User: A lone methionine sits among the many acidic residues of this site on a DUF1311 domain-containing protein from Xanthomonas. I have that target and a 94-residue minibinder.

Target: MRARRDIALAVLLTPPGLAEAACTIPAEVDPEHHAGFCALPQEIRAFVARQDVCTHFAGEEPYAAARRRELETAMAKYCDGNEATWATLRAKYRQNPLRDAWLDRYGEDAGLDVP

Starting binder: MEKYLEQLERALERYGAPPHVVEFAREQYEEVVAVARRHRLTPEEVLRLFRIMLSAMDRFVRAGLLSPEALAAARRKLLGLVGQEIYKVRKRRQ

In silico complex, binder last:
Amino acid sequence: MRARRDIALAVLLTPPGLAEAACTIPAEVDPEHHAGFCALPQEIRAFVARQDVCTHFAGEEPYAAARRRELETAMAKYCDGNEATWATLRAKYRQNPLRDAWLDRYGEDAGLDVP
Amino acid sequence: MEKYLEQLERALERYGAPPHVVEFAREQYEEVVAVARRHRLTPEEVLRLFRIMLSAMDRFVRAGLLSPEALAAARRKLLGLVGQEIYKVRKRRQ
């Protein structure tokens, strides 16, 4: 209210989550991919989340025919096109050393670029 | 199927798995690959052998030598990568 109110009082009135909120890492992103994730452009973050979902469904063992069909549908939804998307992102970020290194390491880890 | 050993090792090491647990995983992985090559196992049969291998590693978790998170990460990586390869091969043949 008055100009003599110090900054400490204003900080106490600020909701902590809003002032300190960074990226919320989606639950589907595997913990081994959290380092550096929030510094990535949104298109890379969305791709990583999509590919990690693909990896999760691809590794699940179905115990019923209905579940097997669901997994096949999920893999078509989340896995199709990921190699091409990864290659496109690599090309787009080739001249950005931090992004290029992150994408390269991720592709190897996710099986998208196995020599 | 034989190309995911490094990813398995990195998953275990990320969570501080001791060298002898990582070596055990490497030895078992290489044995699965050798058996698969000798007997010309299908990709599905190889995946089953990898599931057996990962289940056998549960003893390290019970002994306190491997965190549950490390085994979960190893399982995700190995089974997810092999499962994706199977899916991709099947899709290309359609």

How should I read the results of substitutions in the binder?

Model: Structures and binding effects alike are computer predictions, with nothing measured. Each variant is ranked by predicted binding against the working design, the best so far.

User: What does Arg76 to Gln do?

Model: Arg76, on the binder's fourth helix, forms salt bridges with the target's Asp30 and Glu32. The variant ranks about the same and is not kept. Glutamine hydrogen-bonds to the backbone of target Thr55 instead, which may offset the lost charge pairs.

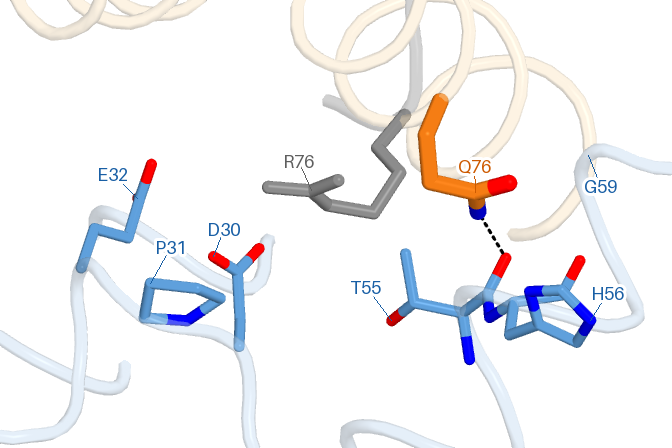
Arg76 to Gln near target Asp30, Glu32 and Thr55, with the old side chain gray, the new one orange and target residues blue. Here and below, any dashes link polar atoms that lie close in one sampled model; the text follows the consensus of the predictions, so the two can differ.

User: And Arg51 to Lys with Gln84 to Met?

Model: Arg51, on the third helix, pairs with target Glu61. Gln84, on the fourth, hydrogen-bonds to target Gln51 and Thr55 and rests against Cys54 and Ala58. This pair ranks worse. Lysine preserves the salt bridge, while methionine keeps only the packing, so the missing hydrogen bonds are the likelier cause.

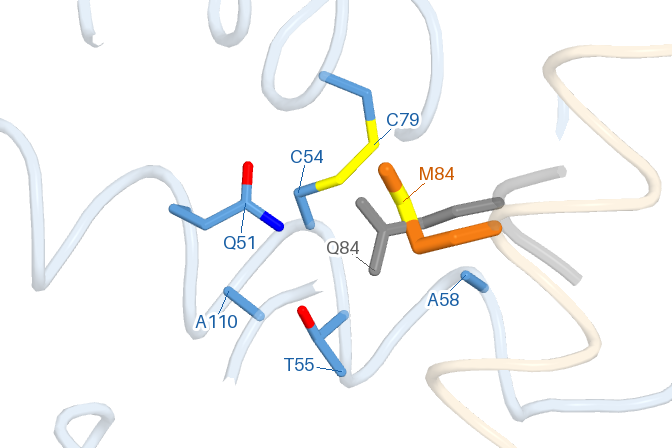
Gln84 to Met among target Gln51, Cys54, Thr55 and Ala58.

User: What about Phe60 to Arg?

Model: Phe60, on the third helix, has no lasting contact with the target. The variant ranks better and becomes the working design. Arginine forms a salt bridge with target Glu32, and the binder shifts: its Arg59 reaches target Asp109, and its Arg48 and Ile52 meet the target's tail, while its Arg51 leaves Glu61. Positive charge probably suits this acidic patch, though the new pose may contribute too.

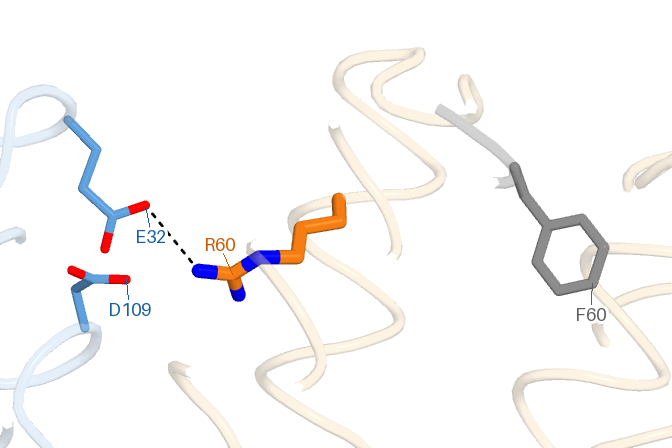
Phe60 to Arg near target Glu32 and Asp109, with the old binder laid onto the new pose.

User: How does Ile52 to Phe with Tyr87 to Glu fare?

Model: Ile52 lies against target Val114. Tyr87, on the fourth helix, covers target Met75, Cys79 and Asp80, hydrogen-bonding to Asp80 and the Ala76 backbone. The result ranks far worse. Phenylalanine contacts Gly111 instead, and glutamate retains only Met75. Replacing a broad ring with negative charge near Asp80 looks costly, but either substitution could contribute.

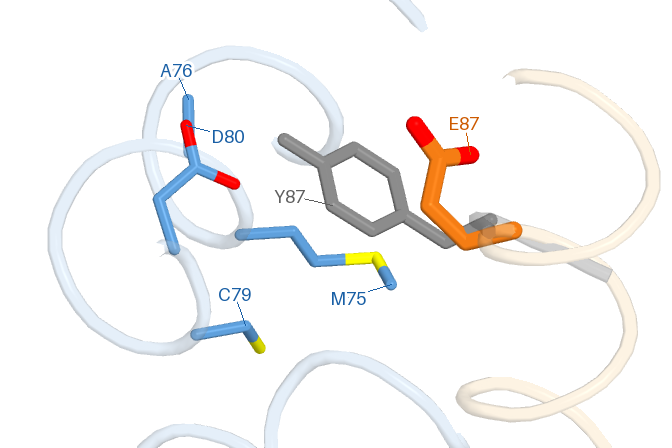
Tyr87 to Glu beside target Met75, Ala76, Cys79 and Asp80.

User: Suppose Lys77 to Pro comes with Gln84 to Glu.

Model: Lys77, on the fourth helix, pairs with target Glu32, and Gln84 now bonds to the Ala110 backbone as well as Gln51 and Thr55. The ranking hardly moves, so the working design stands. Proline only grazes the target, and glutamate holds on to Gln51 and Cys54. New contacts elsewhere, including a salt bridge from binder Arg48 to target Glu83, may compensate.

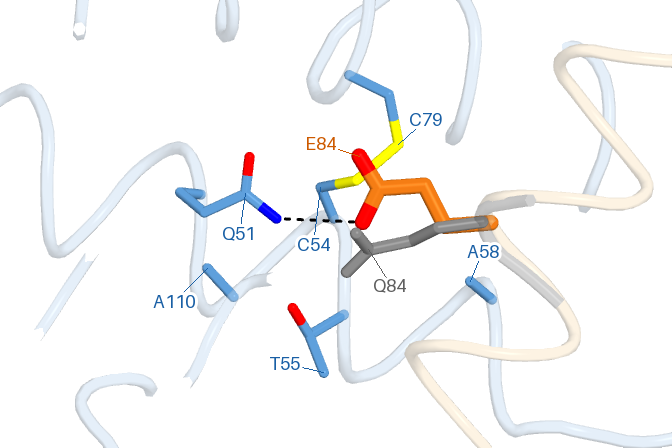
Gln84 to Glu near target Gln51, Cys54 and Thr55.

User: What happens with Arg48 to Gln?

Model: Arg48, on the third helix, leans on target Val114 and hydrogen-bonds to the Pro115 backbone. This variant ranks level and is set aside. Glutamine still meets Val114 but loses the bond, which suggests that bond matters little.

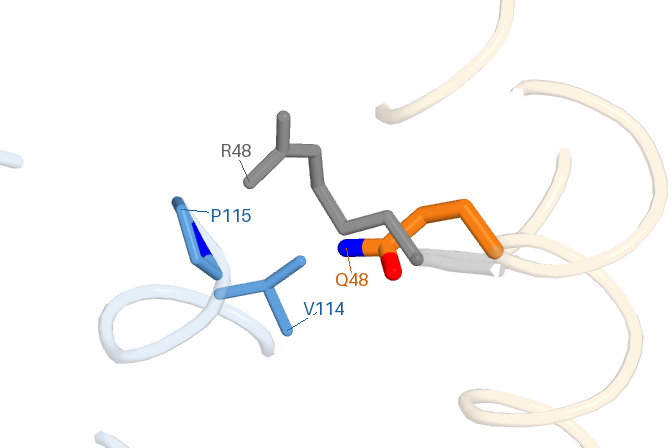
Arg48 to Gln beside target Val114 and Pro115.

User: And Leu81 to Ser with Gly83 to Arg?

Model: Both sit on the fourth helix, where Leu81 packs against target Ala110 and Gly83 just brushes Ala58. Together the substitutions rank far worse. Arginine gains a salt bridge to target Glu61, but serine scarcely reaches Ala110, and binder Gln84 loses its bonds to Thr55 and Ala110. Lost hydrophobic packing and added bulk are both plausible causes.

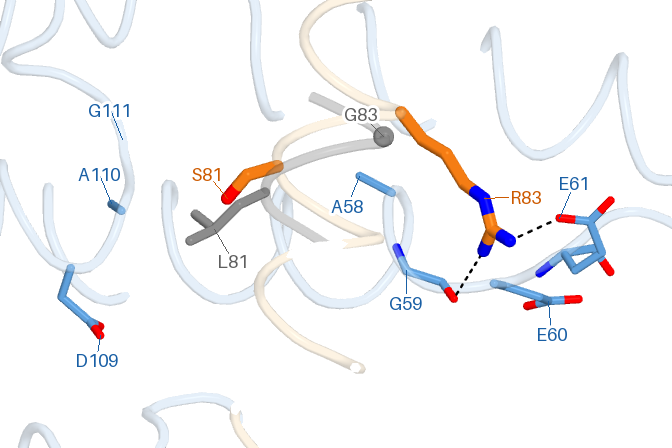
Gly83 to Arg and Leu81 to Ser near target Ala58, Glu61 and Ala110.

User: What does Gly83 to Thr do alone?

Model: In place of glycine's faint contact with target Ala58, threonine ranks worse. It packs against Ala58 and Met75 and bonds to the Ala58 backbone, yet binder Gln84 and Tyr87 each lose a hydrogen bond to the target's backbone. A side chain here seems to disturb its neighbours, as arginine may have done.

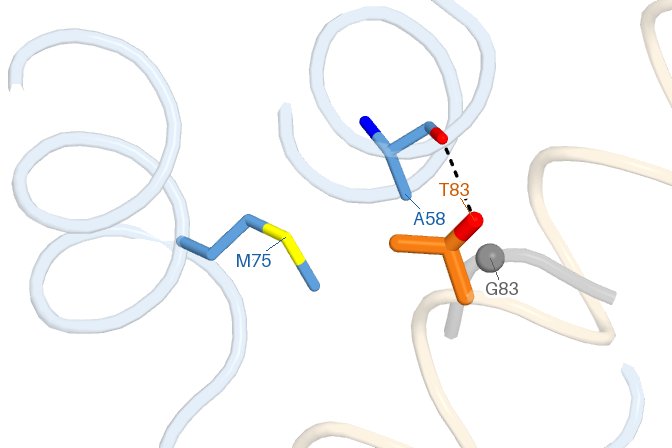
Gly83 to Thr beside target Ala58 and Met75.

User: How about Arg59 to His with Arg60 to His?

Model: These third-helix arginines pair with target Asp109 and Glu32, respectively. The double substitution ranks worse. His59 only skims Glu32, and His60 finds no stable partner. Histidine is shorter and mostly uncharged, which probably explains the loss of both salt bridges.

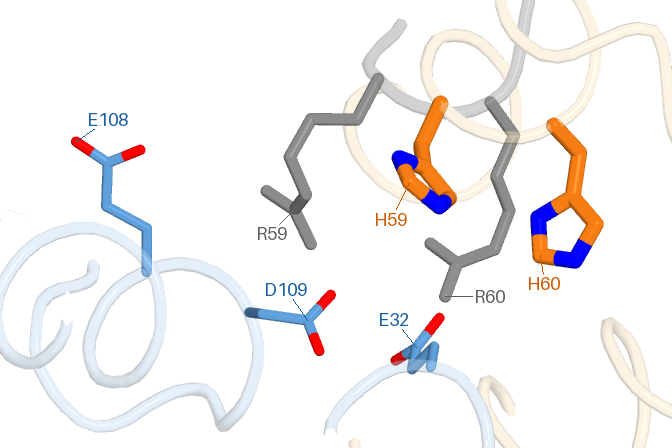
Arg59 to His and Arg60 to His near target Glu32, Glu108 and Asp109.

User: And Lys77 to Arg?

Model: Lys77 has a salt bridge to target Glu32. Arginine ranks much the same, so lysine stays. The new side chain adds a bridge to Asp30 and a bond to the Asp109 backbone, and the contacts do not explain why these bring no gain.

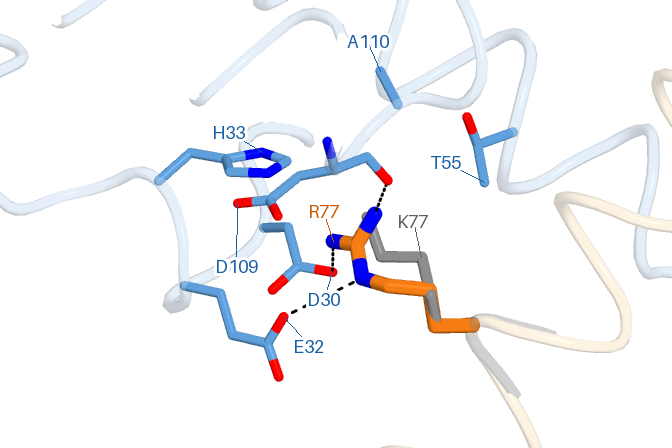
Lys77 to Arg near target Asp30, Glu32 and Asp109.

User: What comes of Arg48 to Ile with Gly80 to Val?

Model: Arg48 contacts target Val114 and Pro115, while Gly80, on the fourth helix, lightly touches Thr55, Ala58 and Gly59. The variant ranks far worse. Isoleucine hardly meets Val114, valine presses on Thr55, and binder Arg59 and Arg60 lose their salt bridges. Since position 48 tolerates glutamine, crowding at 80 is the stronger suspect, though it is not isolated.

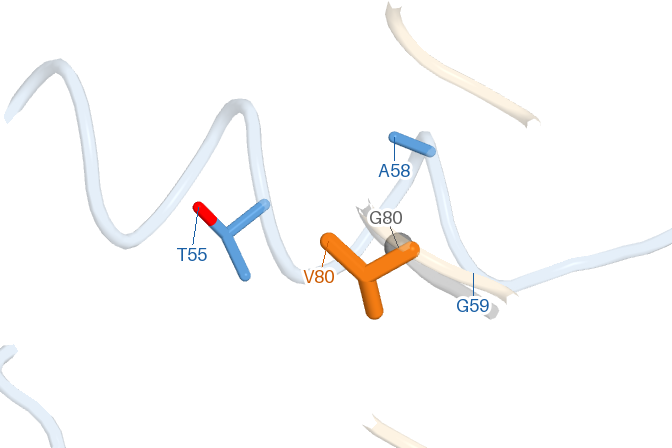
Gly80 to Val facing target Thr55, Ala58 and Gly59.

User: And Arg48 to Glu with Gly80 to Glu?

Model: The same contacts are at stake, with the target's tail and the helix carrying its Thr55. This version ranks worse. Binder Glu48 makes little contact, and Glu80 lies against target Thr55 and Gly59. As with valine, binder Gln84 loses its bond to Thr55, again suggesting crowding, though extra negative charge may also hurt.

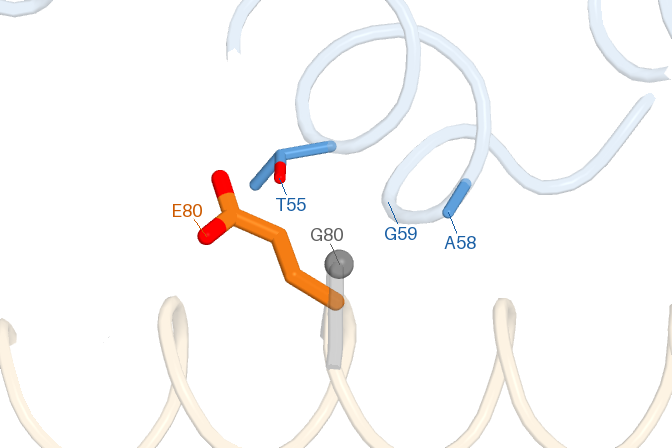
Gly80 to Glu facing target Thr55, Ala58 and Gly59.

User: What about Leu79 to Ala with Lys88 to Phe?

Model: On the fourth helix, Leu79 now only brushes target Ala58 and Gly59, and Lys88 pairs with Glu83. This combination ranks better and is carried forward as the working design. Alanine's contact stays faint, phenylalanine packs against target Asn82, Glu83 and Leu112, and binder Arg92 takes over the salt bridge. Gaining packing while keeping a charge pair is a plausible reason, but neither substitution is tested alone.

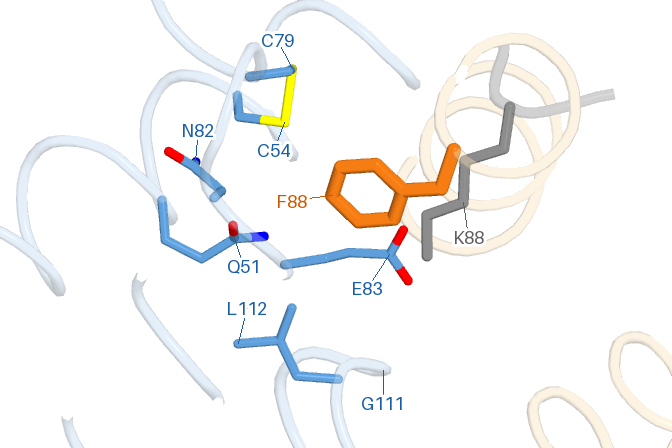
Lys88 to Phe among target Asn82, Glu83 and Leu112.

User: What does Ala56 to Val do?

Model: Ala56, on the third helix, makes no sustained target contact. The ranking is essentially unchanged, and alanine stays. Valine finds no partner either, and target Glu108 simply trades a hydrogen bond with binder Arg59 for one with Ser55.

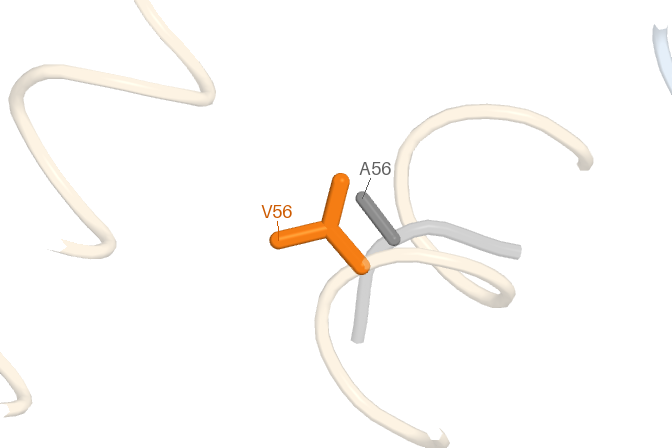
Ala56 to Val, with no target residue close enough to draw.

User: And Arg48 to Gln together with Ala56 to Val?

Model: Arg48 now just rests on target Val114, and Ala56 has no partner. The variant ranks alongside the working design without replacing it. Glutamine bonds to the Val114 backbone and valine stays clear of the target, consistent with each substitution being tolerated separately.

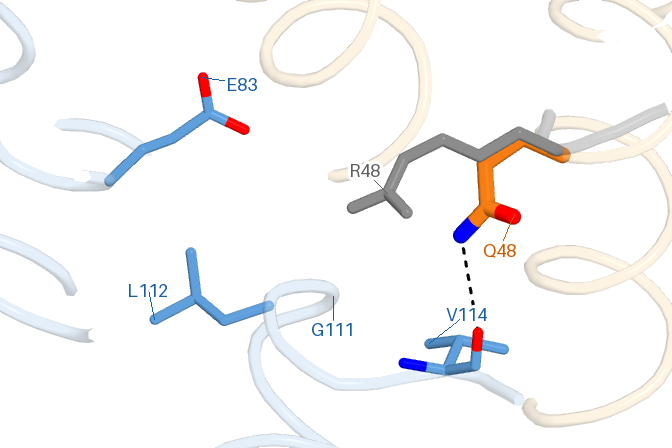
Arg48 to Gln near target Leu112 and Val114.

User: How does Glu85 to His fare?

Model: Glu85, on the fourth helix, grazes target Gly111. Histidine ranks about equally and is not adopted. It has no persistent contact, and salt bridges elsewhere reshuffle among target Glu32 and Asp109, so this position appears peripheral.

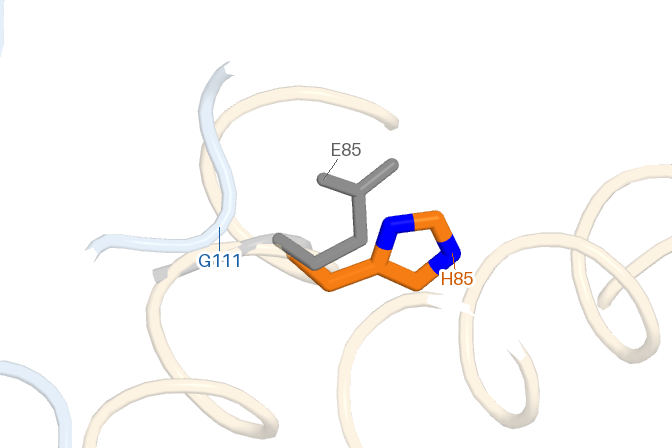
Glu85 to His near target Gly111.

User: Which design is best overall?

Model: The one carrying Phe60 to Arg, Leu79 to Ala and Lys88 to Phe. It ranks better than the start, and its interface is predicted with confidence.

Final binder: MEKYLEQLERALERYGAPPHVVEFAREQYEEVVAVARRHRLTPEEVLRLFRIMLSAMDRRVRAGLLSPEALAAARRKLAGLVGQEIYFVRKRRQ

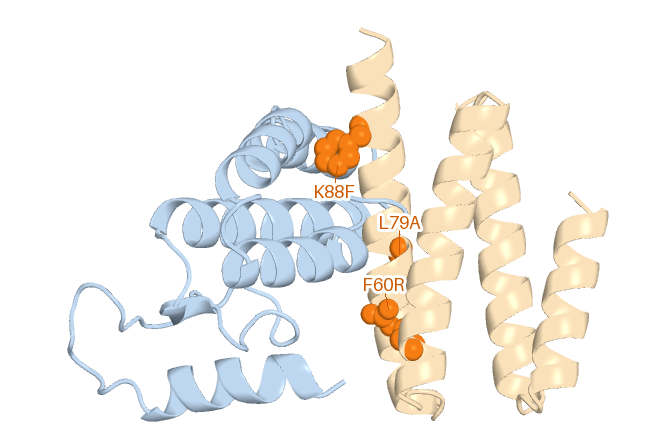
The final complex, with the target pale blue, the binder pale orange and side chains that differ from the start as orange spheres.

User: What does this target want from a binder?

Model: The predictions favor long, positive side chains at binder positions 59 and 60, facing target Asp109 and Glu32. Along the fourth helix they favor leucine at 81 against target Ala110, a hydrogen-bonding side chain at 84 for Gln51, tyrosine at 87 over Met75, Cys79 and Asp80, and phenylalanine at 88 by Leu112. Binder Lys91 and Arg92 pair with target Asp80 and Glu83, while Ile52 meets Val114. Several of these preferences rest on paired substitutions or on contacts alone.

Binder positions 56, 76, 77 and 85 tolerate the changes tried, and 48 accepts glutamine. The predictions favor keeping glycine at 80 and 83, avoiding negative charge at 87, and avoiding added bulk that wins local contacts at the expense of neighbouring hydrogen bonds.